Mutating a nanobody against a phasin protein

The target was a phasin protein from Acetobacteraceae.

Target sequence: MSRSPAADLAPLIKLLQAGVPPARAAAEFSRVLAIWTAELKDDGEQLQERLSGLAEQMTTGIEEMHEGIAEASDKGKPTLRRILATHEAVLDEVRKAQGAG

Starting nanobody, numbered sequentially along the chain: EVQVVESGGGLVQPGGSLRLSCAASGFSPSTRLLSMAWYRQAPGNQHERVAIIFSNGITDYPDSVKGRFTISRDNAKNTGYLQMNSLKSEDTAVYYCARKERRRDSPDKYIYWGQGTQVTVSS

This is the structural model for those sequences.
């Protein structure tokens, strides 16, 4: 019937790690959201729990990247900033989904 | 108690390779790994971070080791690694592993250091 939440997120996590353009990562999150919404149509509390877990995980990673950028090499900073921007854009979408419920 | 132990150092010739390990134990299940980093220090020098891996898997390296060193981790074994290739005499140093962790429901962060492992690159 359903895949695990981790399996659903795996493609999104790869896009986040690659720092793809924000619109591409947002589209992948929308796909995950559609899957979770269908699976959990009668269980909005579990849907919100999944979204909250993802938001917390992403918030932690974003905080860590901000700290890491300050210590990164000059050549490494642009890549880390690009990856950070992709993460921030997707977190914005996760937060919008939390507010829609 | 929380313990972080580095191992895998030794004496190697220039051009050689070593794999360092960073084993961790005694951590509460309620904590989570934020990042893991390797630092090195030669006598008379300041600590230099030579690799970091963040909780999301992203890595960063200074130019002095980029392309030669690779940080990785095995979360199931609670162990981190530093693969060092094409070693040079200037890589001679004591290498330290640092783990940064956070309790799940708290802003508190903890950094745990090991005792270090010596790497010596000499003919």
């Amino acid at each position: 019937m359903s895949r695990s939440p981790a399996a659903d997120l795996a493609p999104l996590i790869k896009l986040l790690q690659a720092g793809v353009p924000p619109a591409r990562a947002a589209a992948e999150f929308s796909r995950v959201l559609a899957i979770w919404t269908a699976e959990l149509k009668d269980d909005g509390e579990q849907l919100q729990e999944r979204l909250s877990g993802l938001a917390e995980q992403m918030t932690t990673g974003i905080e860590e990247m901000h700290e890491g950028i300050a210590e990164a090499s000059d050549k490494g900073k642009p890549t880390l900033r690009r990856i950070l921007a992709t993460h921030e854009a997707v977190l914005d979408e996760v937060r919008k989904a939390q507010g829609a419920g | 108690e929380v313990q972080v132990v580095e191992s895998g150092g030794g004496l190697v010739q220039p051009g050689g390779s070593l794999r360092l390990s960073c084993a961790a134990s005694g951590f509460s299940p309620s904590t989570r790994l934020l990042s893991m980093a390797w630092y090195r220090q030669a006598p008379g020098n300041q600590h230099e971070r030579v690799a970091i891996i963040f909780s999301n898997g992203i890595t960063d390296y200074p130019d002095s080791v980029k392309g030669r060193f690779t940080i990785s981790r095995d979360n199931a074994k609670n162990t981190g690694y530093l693969q060092m290739n094409s070693l040079k005499s200037e890589d001679t140093a004591v290498y330290y592993c640092a783990r940064k962790e956070r309790r799940r429901d708290s802003p508190d962060k903890y950094i745990y250091w090991g005792q270090g492992t010596q790497v010596t690159v000499s003919s």

All structures and binding outcomes here were computed, and none rests on a measurement.

1. Variant S55D+K100Y showed a loss in predicted affinity against the starting design. In the nanobody's CDR2 loop, Ser55 had hydrogen-bonded to target Glu64 through both backbone and side chain, while Lys100 in CDR3 had formed a salt bridge with target Glu67. The variant could not be placed reliably on the target. Adding a negative charge and removing a positive one probably suited this acidic helix poorly, though the two effects were not separated. The starting sequence remained the working design.

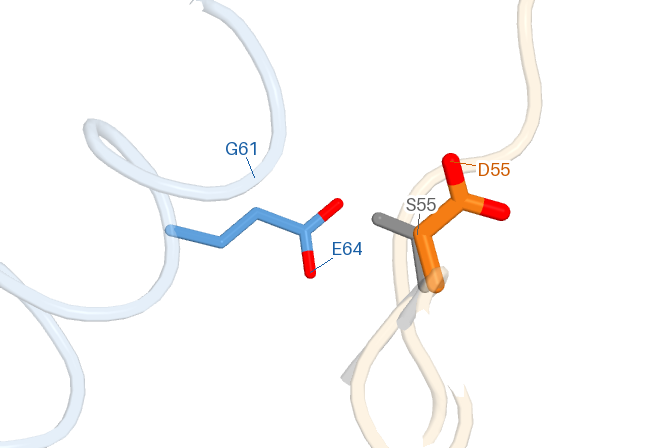
S55D beside target Gly61 and Glu64, with the old side chain gray, the new one orange and target residues blue. Each close-up shows one of several predicted models, with close polar atoms joined by dashes; the description keeps to bonds found in a majority of the models.

2. The sequence containing S35A+F54Y was predicted to bind more tightly and became the working design. Ala35 in CDR1 kept the backbone hydrogen bond that serine had made to target Glu64. In CDR2, Phe54 had rested against target Glu64 and Gly68, whereas Tyr54 lay against Glu64 and Met65. Framework Asp63 lost its packing and salt bridge with target Lys75, so the gain did not require that pairing. Neither mutation could be credited alone.

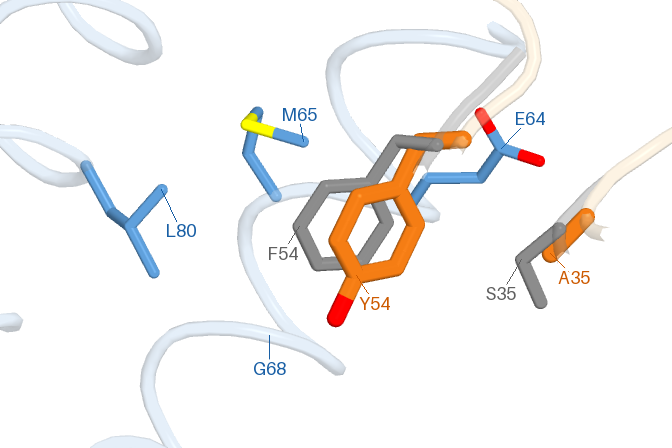
S35A+F54Y with target Glu64, Met65, Gly68 and Leu80.

3. Between Y54Q and the working design, the computed advantage lay heavily with the working design. The tyrosine ring had covered target Glu64 and Met65, and with glutamine no dependable binding arrangement emerged. A flexible polar chain probably could not replace the broad, rigid face that an aromatic ring presents to a helix.

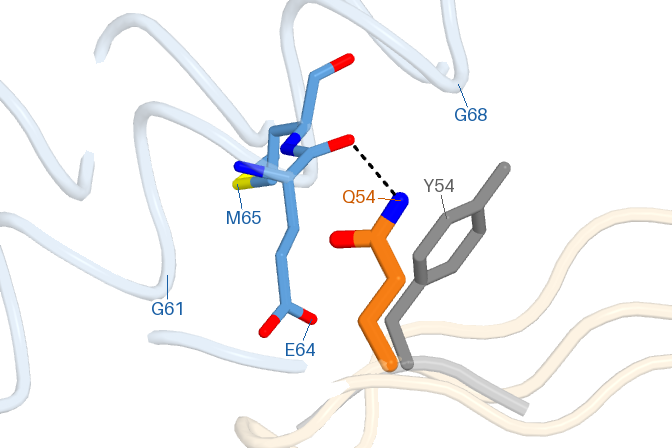
Y54Q with target Gly61, Glu64, Met65 and Gly68.

4. When L34V+R102H was introduced, the verdict for modelled binding was severe impairment. Leu34 in CDR1 had only grazed target Thr60 and Glu64, but Arg102 in CDR3 had made a hydrogen bond to Thr60 and a salt bridge with Glu63. The variant's position on the target was uncertain. Histidine, shorter and mostly uncharged, would struggle to replace the arginine, although valine's branching near the backbone may also have disturbed CDR1.

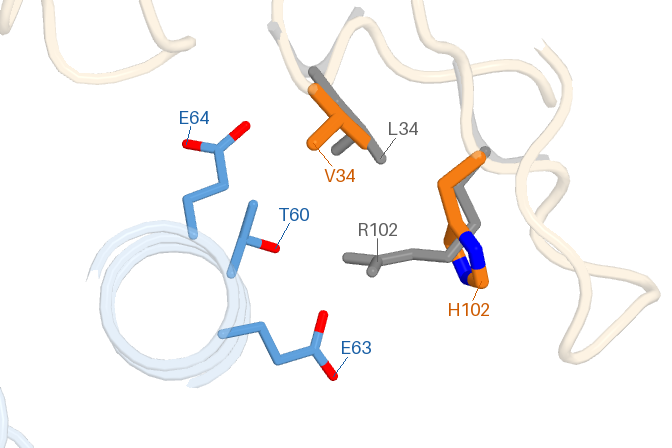
L34V+R102H laid onto the earlier design's pose, with target Thr60, Glu63 and Glu64.

5. With N56D, affinity was expected to fall sharply. Asn56 in CDR2 had hydrogen-bonded through its backbone to target Gln17, and the variant gave no trustworthy complex. That bond alone did not explain the loss, since aspartate has the same backbone. The likelier cause was the exchange of a neutral amide for a negative charge near an acidic surface.

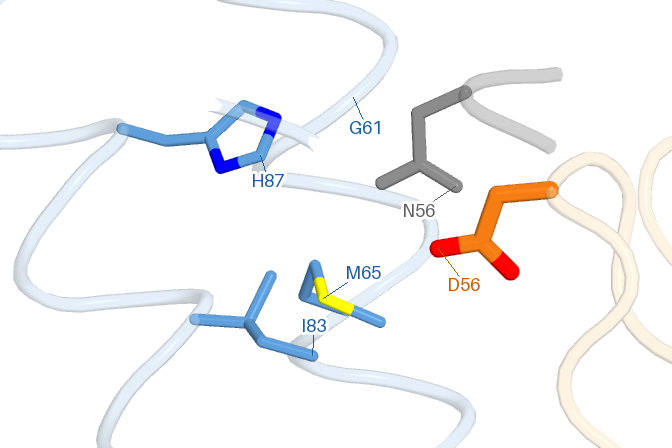
N56D with target Gly61, Met65, Ile83 and His87.

6. Design K109P was predicted to be roughly on par with the working design and was not kept. Lys109 in CDR3 had formed a salt bridge with target Glu67, whereas proline made no lasting contact. The backbone bond from nanobody Ala35 to target Glu64 also disappeared. The salt bridge thus seemed dispensable, perhaps because nanobody Lys100 could pair with the same glutamate.

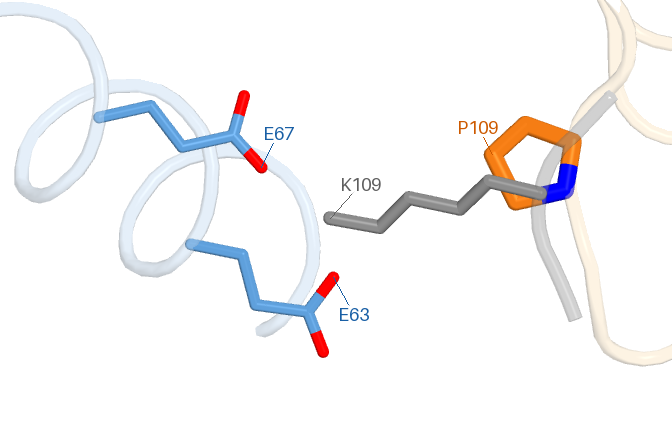
K109P with target Glu63 and Glu67.

7. Variant Y54F+K109R brought a gain in computed affinity and became the working design, with Ala35 retained. The restored Phe54 contacted target Gly68 as well as Glu64 and Met65, and Arg109 preserved the salt bridge with Glu67. Elsewhere in the nanobody, Ala35 settled against target Glu64, framework Tyr39 gained a hydrogen bond to Glu71, and framework Arg49 gained one to the backbone of Gly68. This suggested a closer fit along the helix, but did not show which mutation produced it.

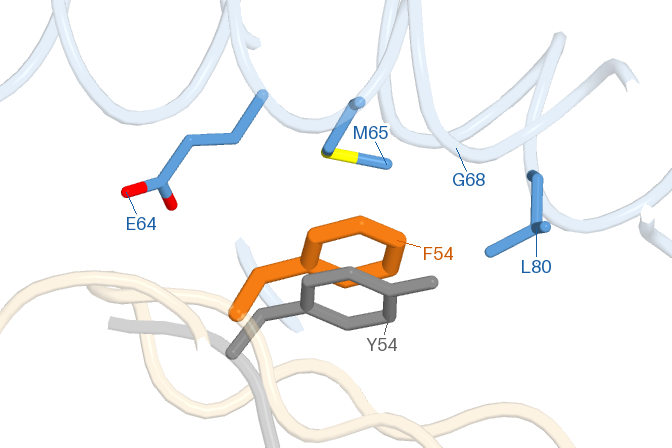
Y54F with target Glu64, Met65, Gly68 and Leu80.

8. The sequence containing L34N+A35P was modelled as binding far more loosely. Asn34 gave up leucine's light contact with target Thr60 and Glu64. Pro35 still leaned on Glu64 but lacked alanine's backbone hydrogen bond to it, as proline has no amide hydrogen to donate. Because design 6 had lost that bond without evident cost, proline's constraint on the backbone or the polar residue at 34 probably contributed.

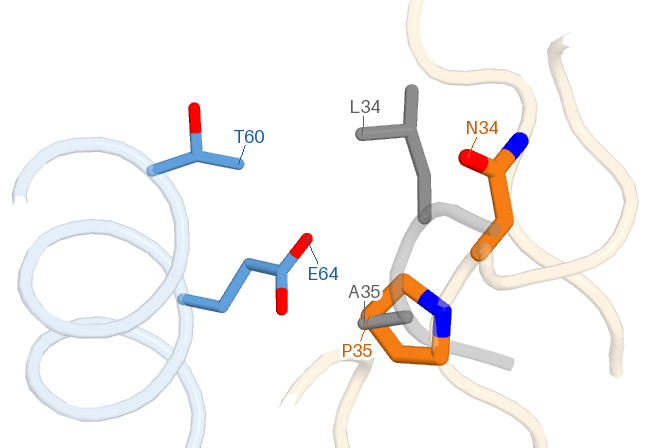
L34N+A35P with target Thr60 and Glu64.

9. Setting N56V+D60L against the working design gave the predicted advantage to the working design. Val56 kept the backbone bond to target Gln17 but lost asparagine's hydrogen bond to His87. Leu60 in CDR2 touched target Leu80, as aspartate had, and also reached Gly68. Nanobody Arg102 gained a salt bridge with target Glu56, but Ala35 lost its hold on Glu64 and Tyr39 its bond to Glu71. The new contacts apparently did not repay those surrendered.

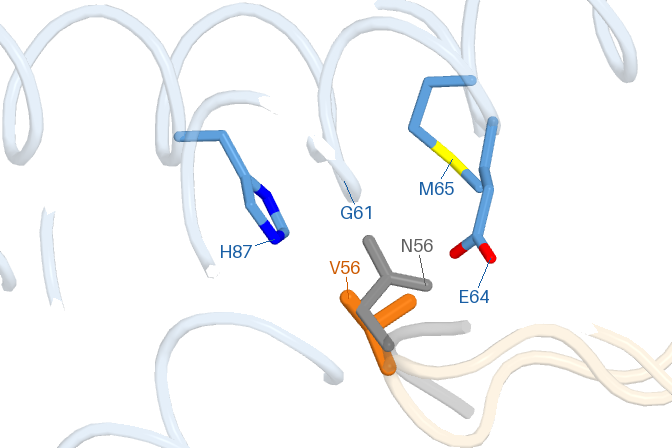
N56V with target Gly61, Glu64, Met65 and His87.

10. Introducing G57V+R103H greatly impaired computed binding. Gly57 in CDR2 had only brushed target Gln17, and Arg103 in CDR3 had no regular partner, yet the variant found no convincing placement. The contacts did not explain this. The CDR2 turn may have needed glycine's conformational freedom, or arginine's charge may have helped from a distance.

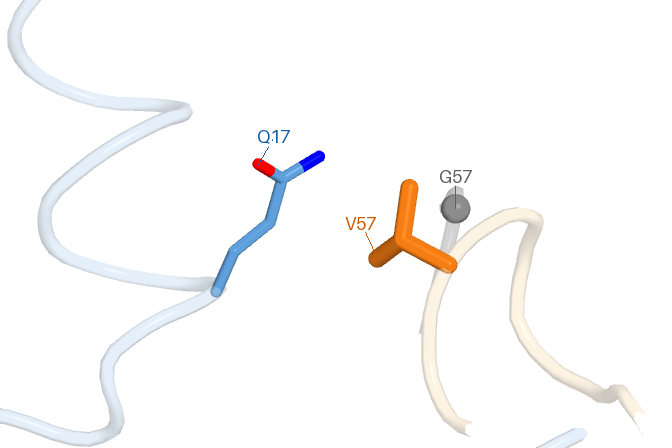
G57V with target Gln17.

11. With S55A, predicted affinity decreased steeply. Serine had engaged target Glu64 through both its backbone and its hydroxyl, and the alanine variant had no well-defined binding mode. Since this mutation removed only the hydroxyl, it gave the clearest indication that the side-chain hydrogen bond to the glutamate anchored the interface.

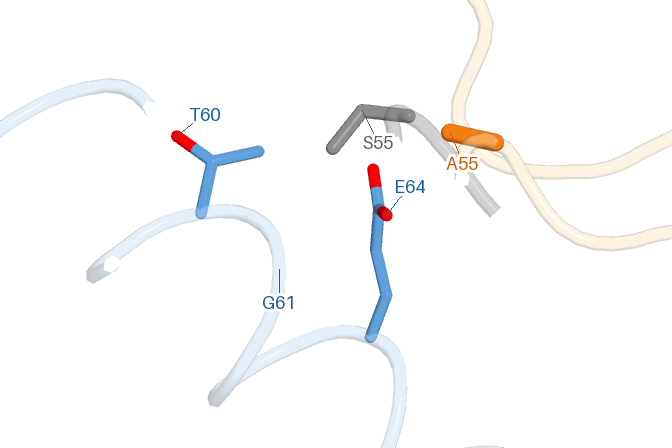
S55A with target Thr60, Gly61 and Glu64.

12. Design L34H+S55M was expected to bind much more weakly than the working design. Leu34 had skimmed target Thr60 and Glu64, and Ser55 had bonded to Glu64, but the replacements' contacts could not be assigned with confidence. Methionine is longer than serine and lacks its hydroxyl, which could account for the loss whatever His34 did.

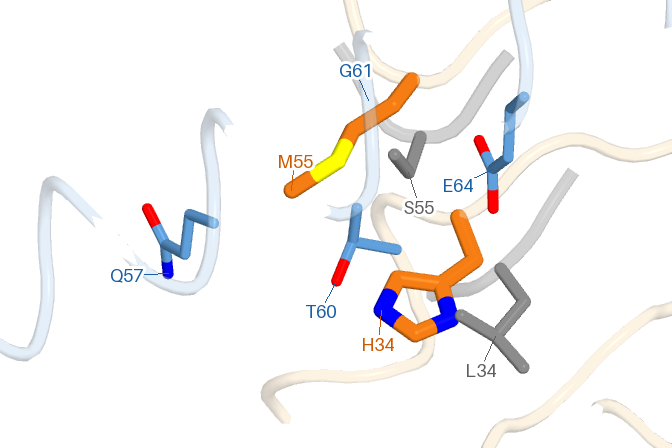
L34H+S55M with target Gln57, Thr60, Gly61 and Glu64.

13. Variant L34H+S55Q showed a large loss in modelled affinity. Again no reliable complex replaced the contacts of Leu34 and Ser55 around target Glu64. Glutamine can donate hydrogen bonds, but its amide lies farther from the backbone than serine's hydroxyl. Donor position therefore seemed important, although the accompanying histidine left that reading uncertain.

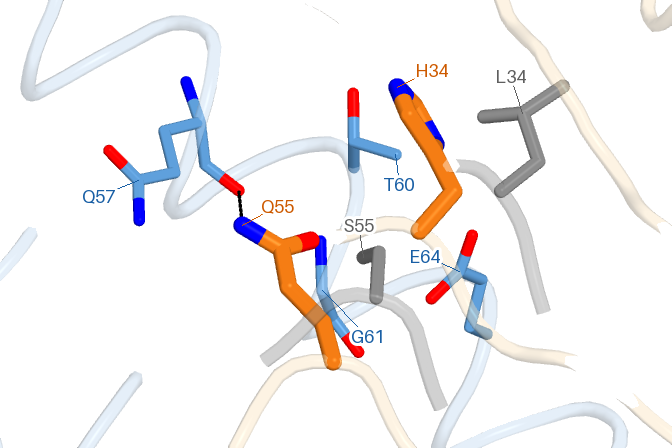
L34H+S55Q with target Gln57, Thr60, Gly61 and Glu64.

14. The sequence containing S55K was predicted to bind far less tightly. Lysine might in principle have traded serine's side-chain bond for a salt bridge with target Glu64, but no settled arrangement was found. Complementary charge was apparently insufficient where the geometry suited a short hydrogen-bond donor.

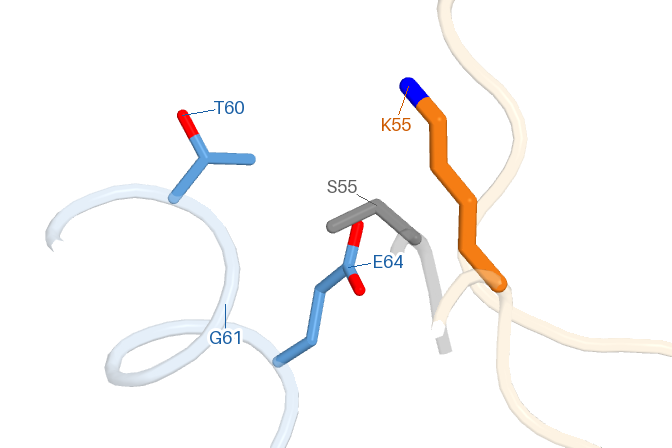
S55K with target Thr60, Gly61 and Glu64.

15. Between L33Y and the working design, the computed advantage went to the variant, which was carried forward. Neither leucine nor tyrosine at this CDR1 position held a persistent contact with the target, so direct interactions did not explain the gain. The ring may have steadied the loop leading to Ala35.

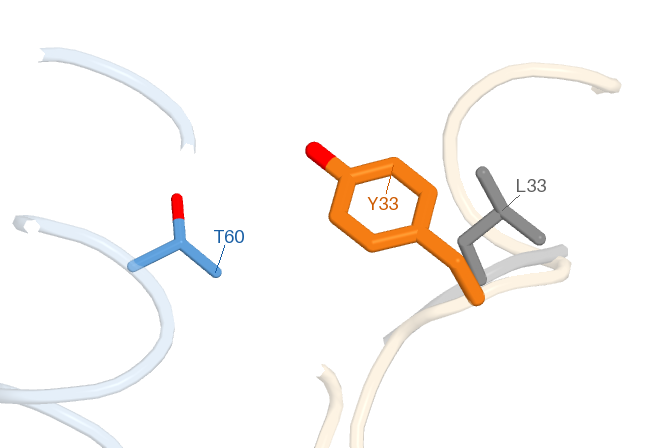
L33Y with target Thr60.

16. When Y61L was introduced, predicted binding was essentially unchanged, and the working design kept its tyrosine. Tyr61 in CDR2 had made only glancing contact with target Ser73, and leucine made none that lasted. The ring probably contributed little at this edge of the interface.

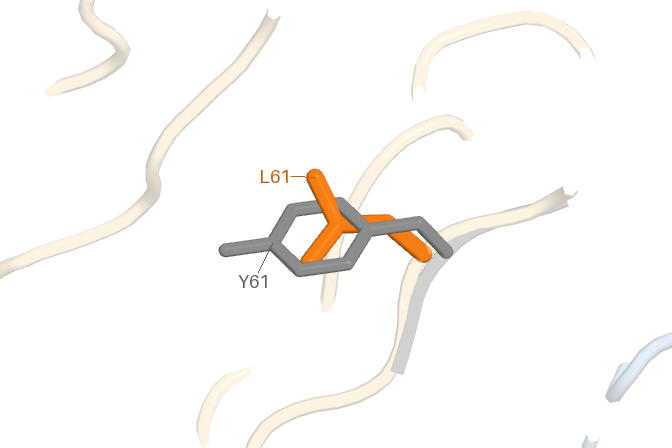
Y61L, with no target residue close enough to be drawn.

17. With A35L+S55L, affinity was expected to drop greatly. Both original residues had hydrogen-bonded to target Glu64, with Ala35 also nestled against it, and the variant could not be positioned with any assurance. Losing the serine hydroxyl was probably enough, though two bulkier side chains may also have crowded the glutamate.

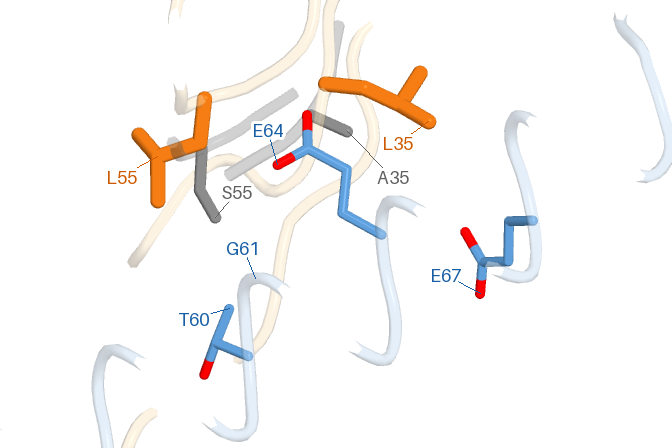
A35L+S55L with target Thr60, Gly61, Glu64 and Glu67.

The best overall was design 15, which differed from the start by L33Y+S35A+K109R. It was predicted to bind far better than the starting nanobody, and its interface was modelled with moderate confidence.

Final sequence: EVQVVESGGGLVQPGGSLRLSCAASGFSPSTRYLAMAWYRQAPGNQHERVAIIFSNGITDYPDSVKGRFTISRDNAKNTGYLQMNSLKSEDTAVYYCARKERRRDSPDRYIYWGQGTQVTVSS

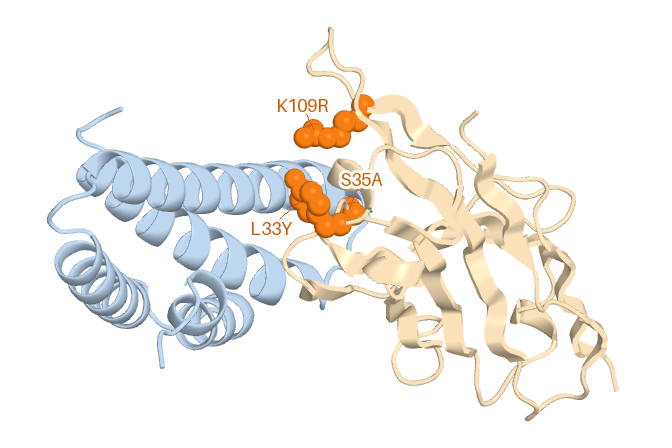
The final complex, with the target pale blue, the nanobody pale orange and the side chains of L33Y+S35A+K109R as orange spheres.

The predictions favored a binder that gripped the target's acidic helix around Glu64. CDR2 carried much of this interface, with serine at 55 donating hydrogen bonds to Glu64, an aromatic ring at 54 covering Glu64, Met65 and Gly68, and a neutral asparagine at 56 bonding to Gln17 and His87. Nanobody Ile58 lay against target Gln17 and Ile83, and Asp60 against Leu80. A small residue at nanobody position 35 fitted beside Glu64, while Lys100 paired with target Glu67 and framework Tyr39 and Arg49 held Glu71. Tyrosine was favored at 33 and arginine at 109 accompanied a gain, although neither made a steady contact in the final complex.

The predictions argued most directly against replacing the nanobody's Ser55, removing the ring at 54 or placing a negative charge at 56. Paired mutations also cautioned against proline or bulk at 35 and against changing Leu34, Gly57 or the basic residues at 100, 102 and 103, though their individual effects remained unresolved.